The binding site on this plasmid stabilization system protein poses a mixed chemical problem. Its helices present hydrophobic side chains among acidic and basic ones, with a short strand alongside, so a binder must contend with greasy and charged surface at once. The binder here was a nanobody. Every structure and every effect on binding described below was predicted by computation, not measured.

Target sequence: MKYKAIVRHEAENDLKEAFSWYEDKRKGLGYDFLLQIDAGIRFIERNPKIHPEEYKRTRKHLIKRFPYKIIYLVEQEKIIVLAVIHSRRSSKIIKKRIEIS

Starting nanobody, numbered sequentially rather than by an antibody scheme: QWQLVESGGGLVQAGGSLRLSCTASGFTISPFDMGWYRQTAGNEREWVAWIDTSGSTNYADSVKGRFTISRDNAKNTVYLQMNSLKPEDTAVYYCAAIRFSGSGVGFRMYWGQGTPVTVSS

Modelled complex:
Amino acid sequence: MKYKAIVRHEAENDLKEAFSWYEDKRKGLGYDFLLQIDAGIRFIERNPKIHPEEYKRTRKHLIKRFPYKIIYLVEQEKIIVLAVIHSRRSSKIIKKRIEIS
Amino acid sequence: QWQLVESGGGLVQAGGSLRLSCTASGFTISPFDMGWYRQTAGNEREWVAWIDTSGSTNYADSVKGRFTISRDNAKNTVYLQMNSLKPEDTAVYYCAAIRFSGSGVGFRMYWGQGTPVTVSS
């Protein structure tokens, strides 16, 4: 069974913010960050249920080299990426992203 | 079938030049930032050069002044001109396309299959 990842708008904004921050620290570091995010998303697509369910059925994946985690849901044949946040932040801060309101 | 296909790699002597091409099929590159990465045996893939949708470029310090990235949206192709090549440039070179979409599609990154470059001393 093949899962396809969908990166929600809020998670895309997380990526843009982190990318800009890393590029501001050193040119090219943001592109290295995006490489690790893409590798993480591909790993999740191959192993969607490897991580335990936590708050409201979300799962988290730590990426390599950078202190960030990908917060996602597993739906029927889809991976929904809800957030990309610093690894020390609580997944609970994404409450609003899980709910439509 | 969304594809990126690299060409132009091969064997070259140190001090020589190569021009890599990357052509997209199944999508147009114009709304994408385009870039090149490379990977040596036993190491992780590393960024080389990037060109955004406006044509602005950035380079890794190790290639600055020697490599030039350019894009031709009409030919759906991005290029990497590699001059003054060194043995350290030996790697598999990968083309990448990335888009931060505003229309609910979200982040998307495409990869080519890679083209090997060997620089002999």

## Trial 1: Positions 100, 101 and 105

Swapping Phe100 to Val, Ser101 to Arg and Val105 to Phe in the binder's CDR3 left the modelled interface about level, and the start remained the running best. The smaller Val100 kept target Leu34 but traded Leu15 and Lys16 for Phe19, while Arg101 and Phe105 only grazed the target. One hydrogen bond appeared elsewhere and another vanished, so gains and losses may have cancelled.

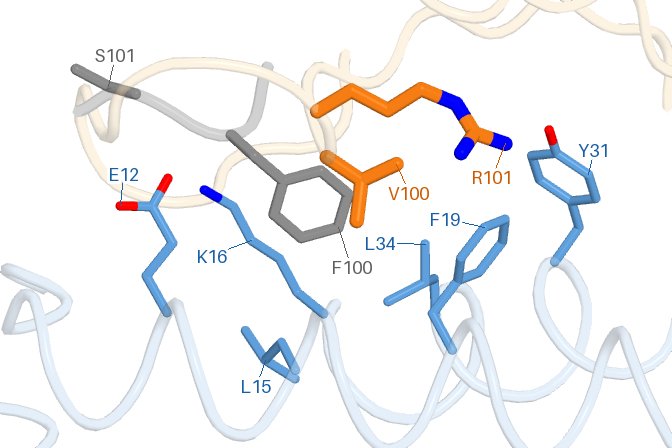
Phe100 to Val and Ser101 to Arg near target Leu15, Phe19 and Leu34, with old side chains gray, new ones orange and target residues blue. In every panel, a dashed line is a polar contact in that particular model; the text follows the consensus of the predictions, so the two can differ.

## Trial 2: Position 105

With Val105 to Pro in CDR3, the design was predicted to bind better and became the running best. Valine had only brushed target Val7, whereas proline made a main-chain hydrogen bond with its backbone. Proline's ring restricts the chain and may have held the loop against the target's strand.

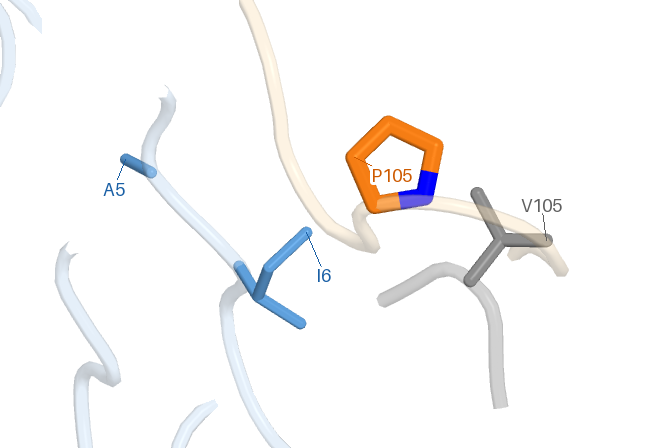
Val105 to Pro beside target Ala5 and Ile6.

## Trial 3: Position 104

Gly104 to Asp, one residue along CDR3, improved the modelled interface and was kept. Glycine had made no lasting contact. Aspartate lay against target Arg8 and His9, forming a salt bridge with the first and a hydrogen bond to the backbone of the second. These gains apparently outweighed the nearby negative charge of target Glu10. The backbone bond to target Val7 passed from binder Pro105 to Gly106.

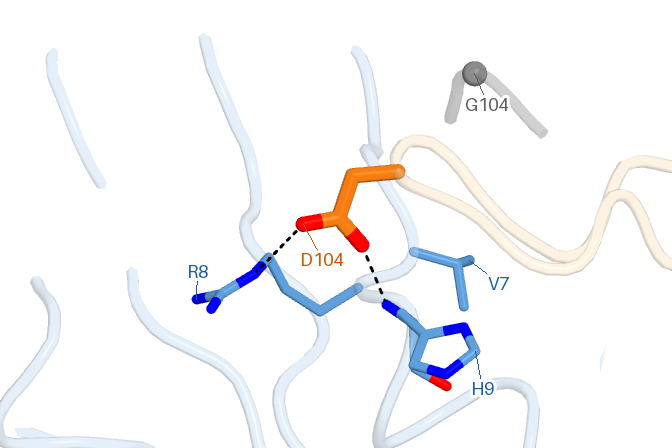
Gly104 to Asp near target Val7, Arg8 and His9, with the old binder laid onto the new pose.

## Trial 4: Position 106

After Gly106 to Asn in CDR3, the modelled interface deteriorated, and the swap was dropped. Asparagine still bonded to the backbone of target Val7, but the main-chain pairing was gone. Binder Phe100 and Gly102 lost contacts with target Glu12, and binder Trp50 lost its bond to target Tyr31. Extra hydrophobic packing elsewhere evidently did not compensate.

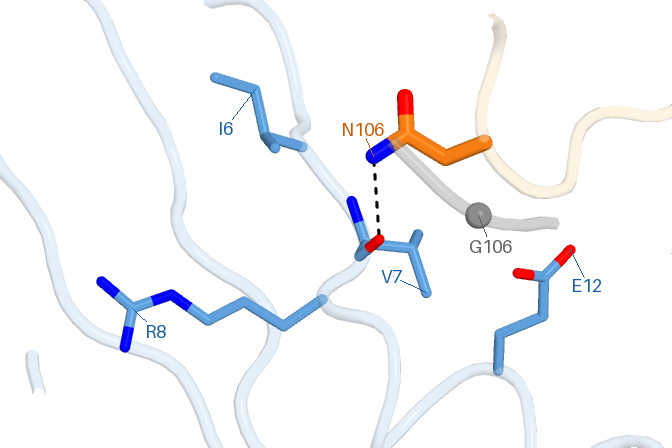
Gly106 to Asn near target Val7, Arg8 and Glu12.

## Trial 5: Positions 104 and 107

A variant with Asp104 to Ile and Phe107 to Arg, both in CDR3, was predicted to bind far worse and was discarded. It could not be placed reliably on the target. Phe107 had rested on target Val7, Leu15 and Leu34, where burying a charge would probably be costly, but removing the aspartate's polar contacts may also have mattered.

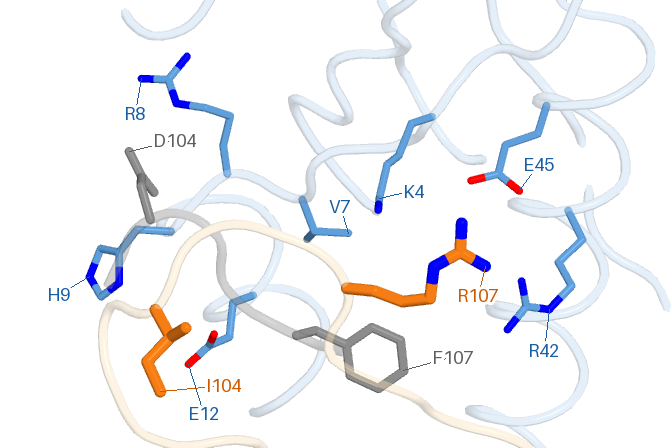
Phe107 to Arg and Asp104 to Ile, laid onto the earlier design's pose, near target Val7, Arg8, His9 and Glu12.

## Trial 6: Positions 32, 58 and 98

Together, Phe32 to His in CDR1, Asn58 to Leu in CDR2 and Ile98 to Leu in CDR3 improved the modelled interface, and all were carried forward. Asn58 had scarcely reached target Lys27, while leucine packed against both Lys27 and Tyr31. Position 32 stayed out of contact, and position 98 stayed on target Leu34. The added nonpolar packing is a plausible cause, though no swap was isolated. Binder Asp104 also left target Arg8 and His9 for Ile6, giving up its salt bridge, and Pro105 regained its backbone bond.

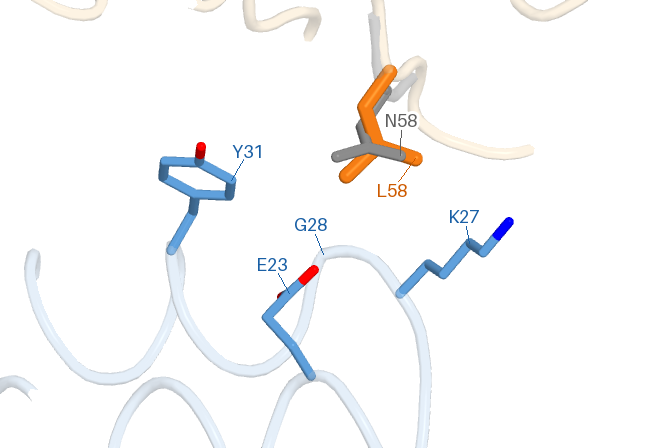
Asn58 to Leu near target Lys27, Gly28 and Tyr31.

## Trial 7: Positions 102, 105 and 108

Gly102 to Asp, Pro105 to Ile and Arg108 to Asn made the modelled interface deteriorate sharply, and none was kept. Each CDR3 position lost a polar link: 102 its backbone bond to target Glu12, 105 its pairing with target Val7, and 108 its salt bridge with target Glu45. Asn108 replaced a like-charge encounter with target Arg42 by a hydrogen bond, seemingly too small a return.

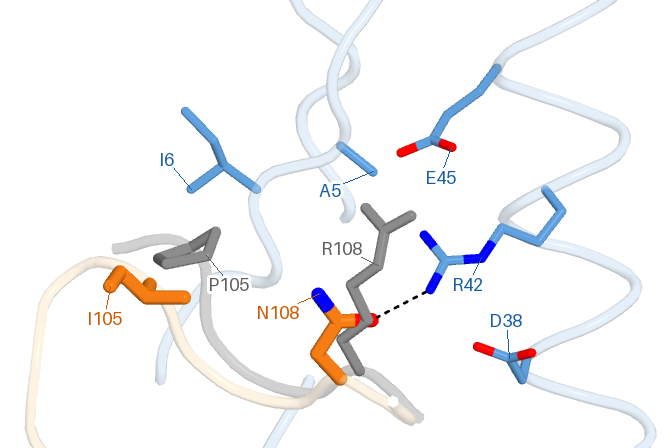
Arg108 to Asn and Pro105 to Ile near target Ile6, Arg42 and Glu45.

## Trial 8: Position 104

Swapping Asp104 to Pro gave a design predicted to bind worse, so aspartate stayed. Proline lost the packing against target Ile6, and backbone bonds from binder Gly102, Pro105 and Phe107 disappeared, although Gly106 gained one. Consecutive prolines may have forced the loop into a less suitable shape.

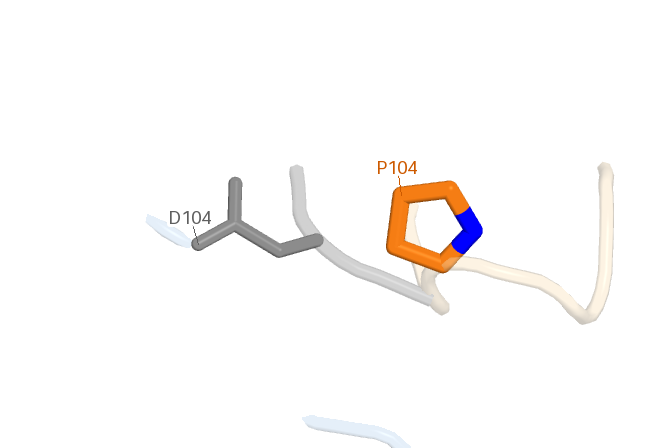
Asp104 to Pro, with the old binder laid onto the new pose and no target residue close enough to draw.

## Trial 9: Positions 102 and 106

With Gly102 to His and Gly106 to Ser, predicted binding was far worse, and both glycines were retained. Ser106 turned glancing contacts with target Val7 and Glu12 into hydrogen bonds. However, binder positions 101 and 102 lost their backbone bonds to Glu12, and Pro105 lost its strand pairing. The loop may depend on backbone angles that glycine adopts most easily.

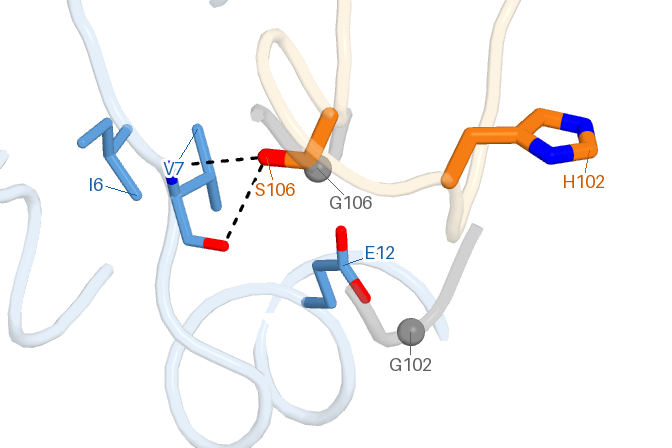
Gly106 to Ser and Gly102 to His near target Ile6, Val7 and Glu12.

## Trial 10: Positions 50 and 107

Trp50 to Gly in CDR2, paired with Phe107 to Leu, caused a large deterioration of the modelled interface and was rejected. No dependable pose emerged. Trp50 had covered target Tyr31, and Phe107 had sat among target residues including Val7, Leu15, Leu34, Ile37 and Ile41. Removing both aromatic side chains probably left these surfaces poorly filled.

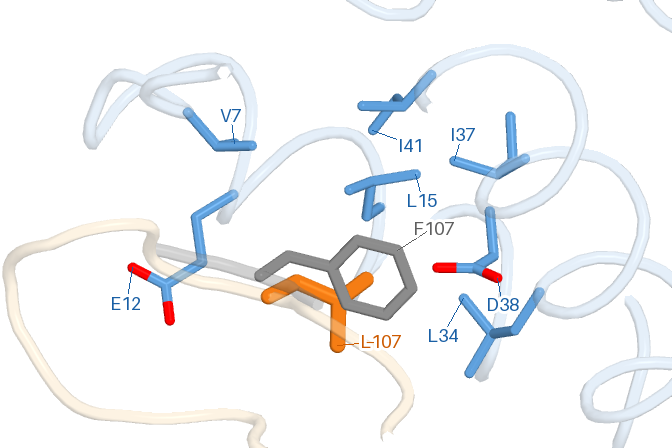
Phe107 to Leu among target Val7, Leu15, Leu34, Ile37 and Ile41.

## Trial 11: Positions 58, 102 and 107

Combining Leu58 to Gly, Gly102 to Asp and Phe107 to Met produced a variant predicted to bind much worse, so the running best stood. Its placement was too uncertain to read contacts from. Glycine removed the side chain that met target Lys27 and Tyr31, aspartate risked repelling target Glu12, and methionine replaced a flat ring with a flexible chain. Any could have contributed.

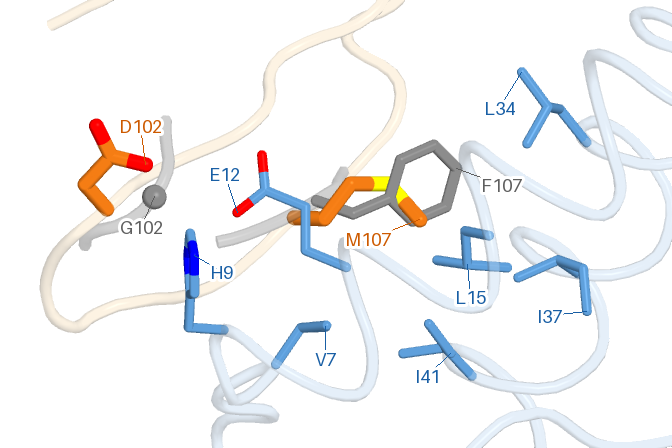
Phe107 to Met and Gly102 to Asp near target Glu12, Leu15 and Leu34.

## Trial 12: Position 54

Ser54 to Gly in CDR2 left predicted binding essentially unchanged and was not adopted. Neither residue held a contact with the target, which fits that indifference.

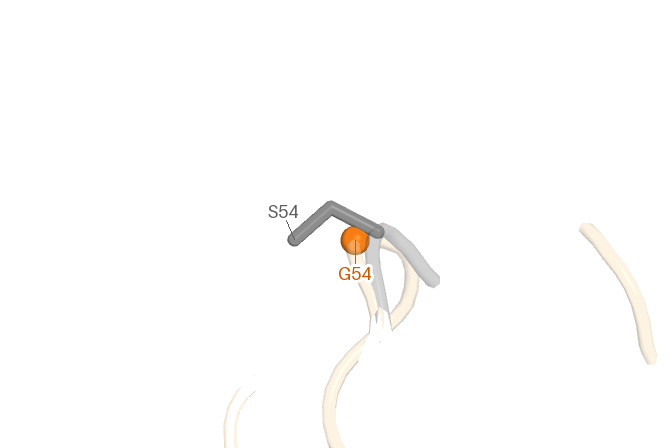
Ser54 to Gly, with no target residue near enough to draw.

## Trial 13: Positions 58 and 109

On swapping Leu58 to Asp and Met109 to Asp, the modelled interface deteriorated badly, and both were dropped. No trustworthy complex was obtained. Met109, in CDR3, had lain against target Asp38, so an acid there would probably be repelled. Asp58 would offer target Tyr31 little nonpolar surface, even with target Lys27 nearby.

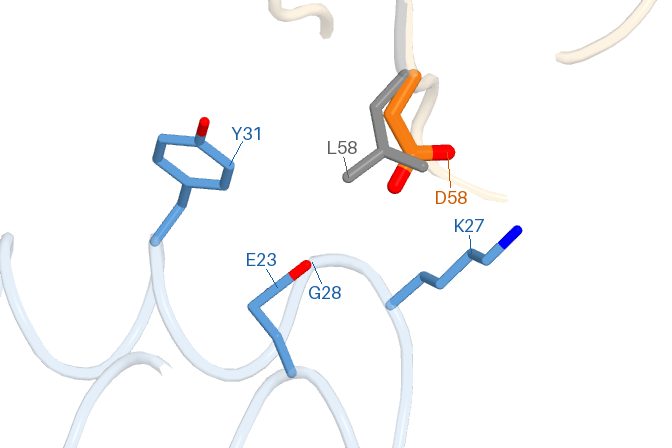
Leu58 to Asp, laid onto the earlier design's pose, near target Glu23, Lys27 and Tyr31.

## Trial 14: Position 101

The Ser101 to Val variant was predicted to bind about as well as the running best, which stayed in place. This CDR3 position lost its backbone bond to target Glu12, and binder Asp104 left target Ile6, suggesting that neither contact was essential.

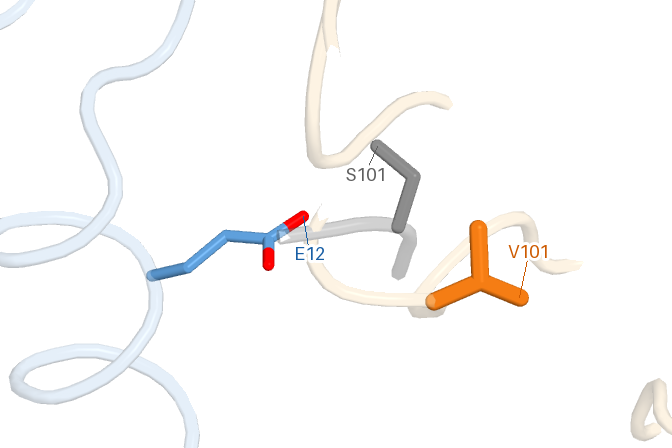
Ser101 to Val beside target Glu12.

## Trial 15: Positions 58, 101 and 107

Leu58 to Phe, Ser101 to Thr and Phe107 to His made predicted binding far worse and were set aside. The binder found no convincing position on the target. Histidine is smaller and more polar than phenylalanine and may have suited the hydrophobic patch around target Leu15 and Leu34 poorly, though the other swaps could share responsibility.

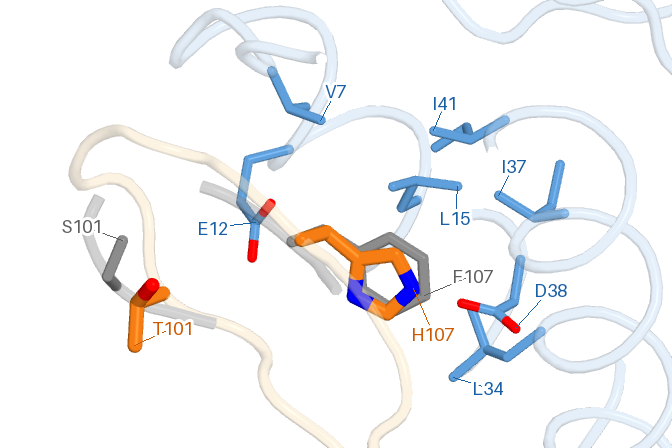
Phe107 to His and Ser101 to Thr near target Glu12, Leu15 and Leu34.

## Trial 16: Positions 33 and 107

With Asp33 to Pro in CDR1 and Phe107 to Trp, the modelled interface deteriorated greatly, and neither was kept. Proline lost the hydrogen bond to target Tyr31. Tryptophan reached the same hydrophobic residues as phenylalanine but lost target Glu12, while binder Phe100 came off target Leu15 and Leu34. The larger ring may have crowded its neighbour, although its effect was not separated from proline's.

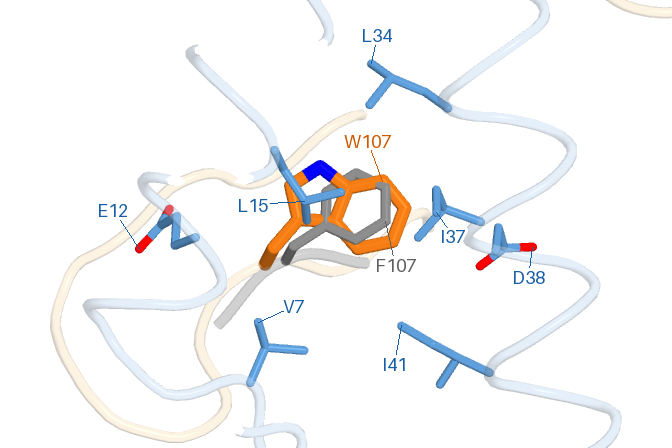
Phe107 to Trp among target Val7, Glu12, Leu15, Leu34 and Ile37.

## Trial 17: Positions 29 and 31

Ile29 to Val and Pro31 to Ser in CDR1 improved the modelled interface, giving a new running best. Neither position steadily touched the target before or after, so direct contacts do not explain the result. Elsewhere, binder Trp47 gained a hydrogen bond to target Asp32, and binder Leu98 and Met109 gained packing against target Tyr31 and Leu35, respectively. The nanobody may have settled differently.

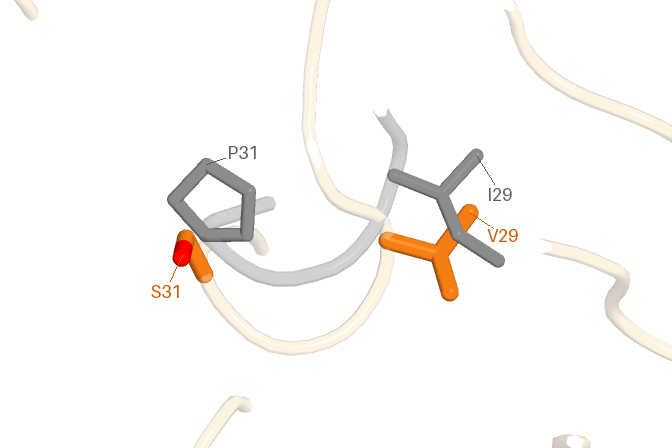
Ile29 to Val and Pro31 to Ser, with no target residue within drawing range.

## What the target wants

The design from trial 17 was the overall best and was predicted to bind far better than the start. It carried Ile29 to Val, Pro31 to Ser, Phe32 to His, Asn58 to Leu, Ile98 to Leu, Gly104 to Asp and Val105 to Pro.

Final sequence: QWQLVESGGGLVQAGGSLRLSCTASGFTVSSHDMGWYRQTAGNEREWVAWIDTSGSTLYADSVKGRFTISRDNAKNTVYLQMNSLKPEDTAVYYCAALRFSGSDPGFRMYWGQGTPVTVSS

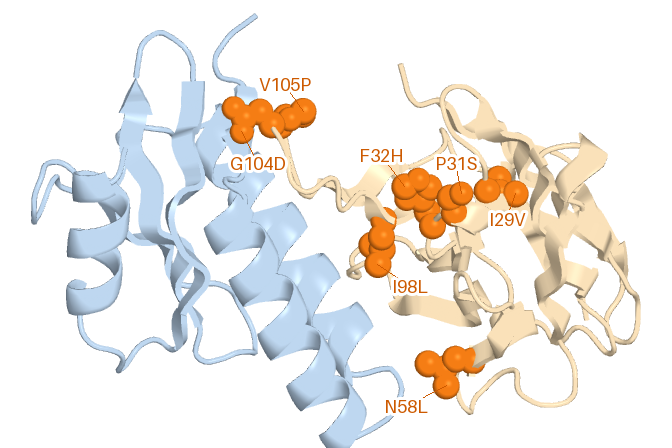
The whole final complex, with the target pale blue, the binder pale orange and side chains that differ from the start as orange spheres.

The predictions favored a hydrophobic centre, with binder Phe107 and Phe100 covering the patch around target Leu15 and Leu34. Beside it, binder Trp50, Leu58 and Leu98 surrounded target Tyr31, to which Asp33 hydrogen-bonded, while binder Tyr37, Met109 and Trp111 covered target Leu35. Salt bridges joined binder Arg108 to target Glu45 and binder Glu44 to target Lys64.

They also favored a CDR3 whose backbone could bond to target Val7 and Glu12, with glycine at 102 and 106, aspartate at 104 and proline at 105. Single swaps supported the last three, whereas positions 54 and 101 each tolerated a change.

The predictions argued against adding side chains to those glycines, putting proline at 104, or placing acids at 58 and 109 together. Every variant that replaced Phe107 was predicted to bind far worse, and although each carried other swaps, the pattern favored keeping phenylalanine there.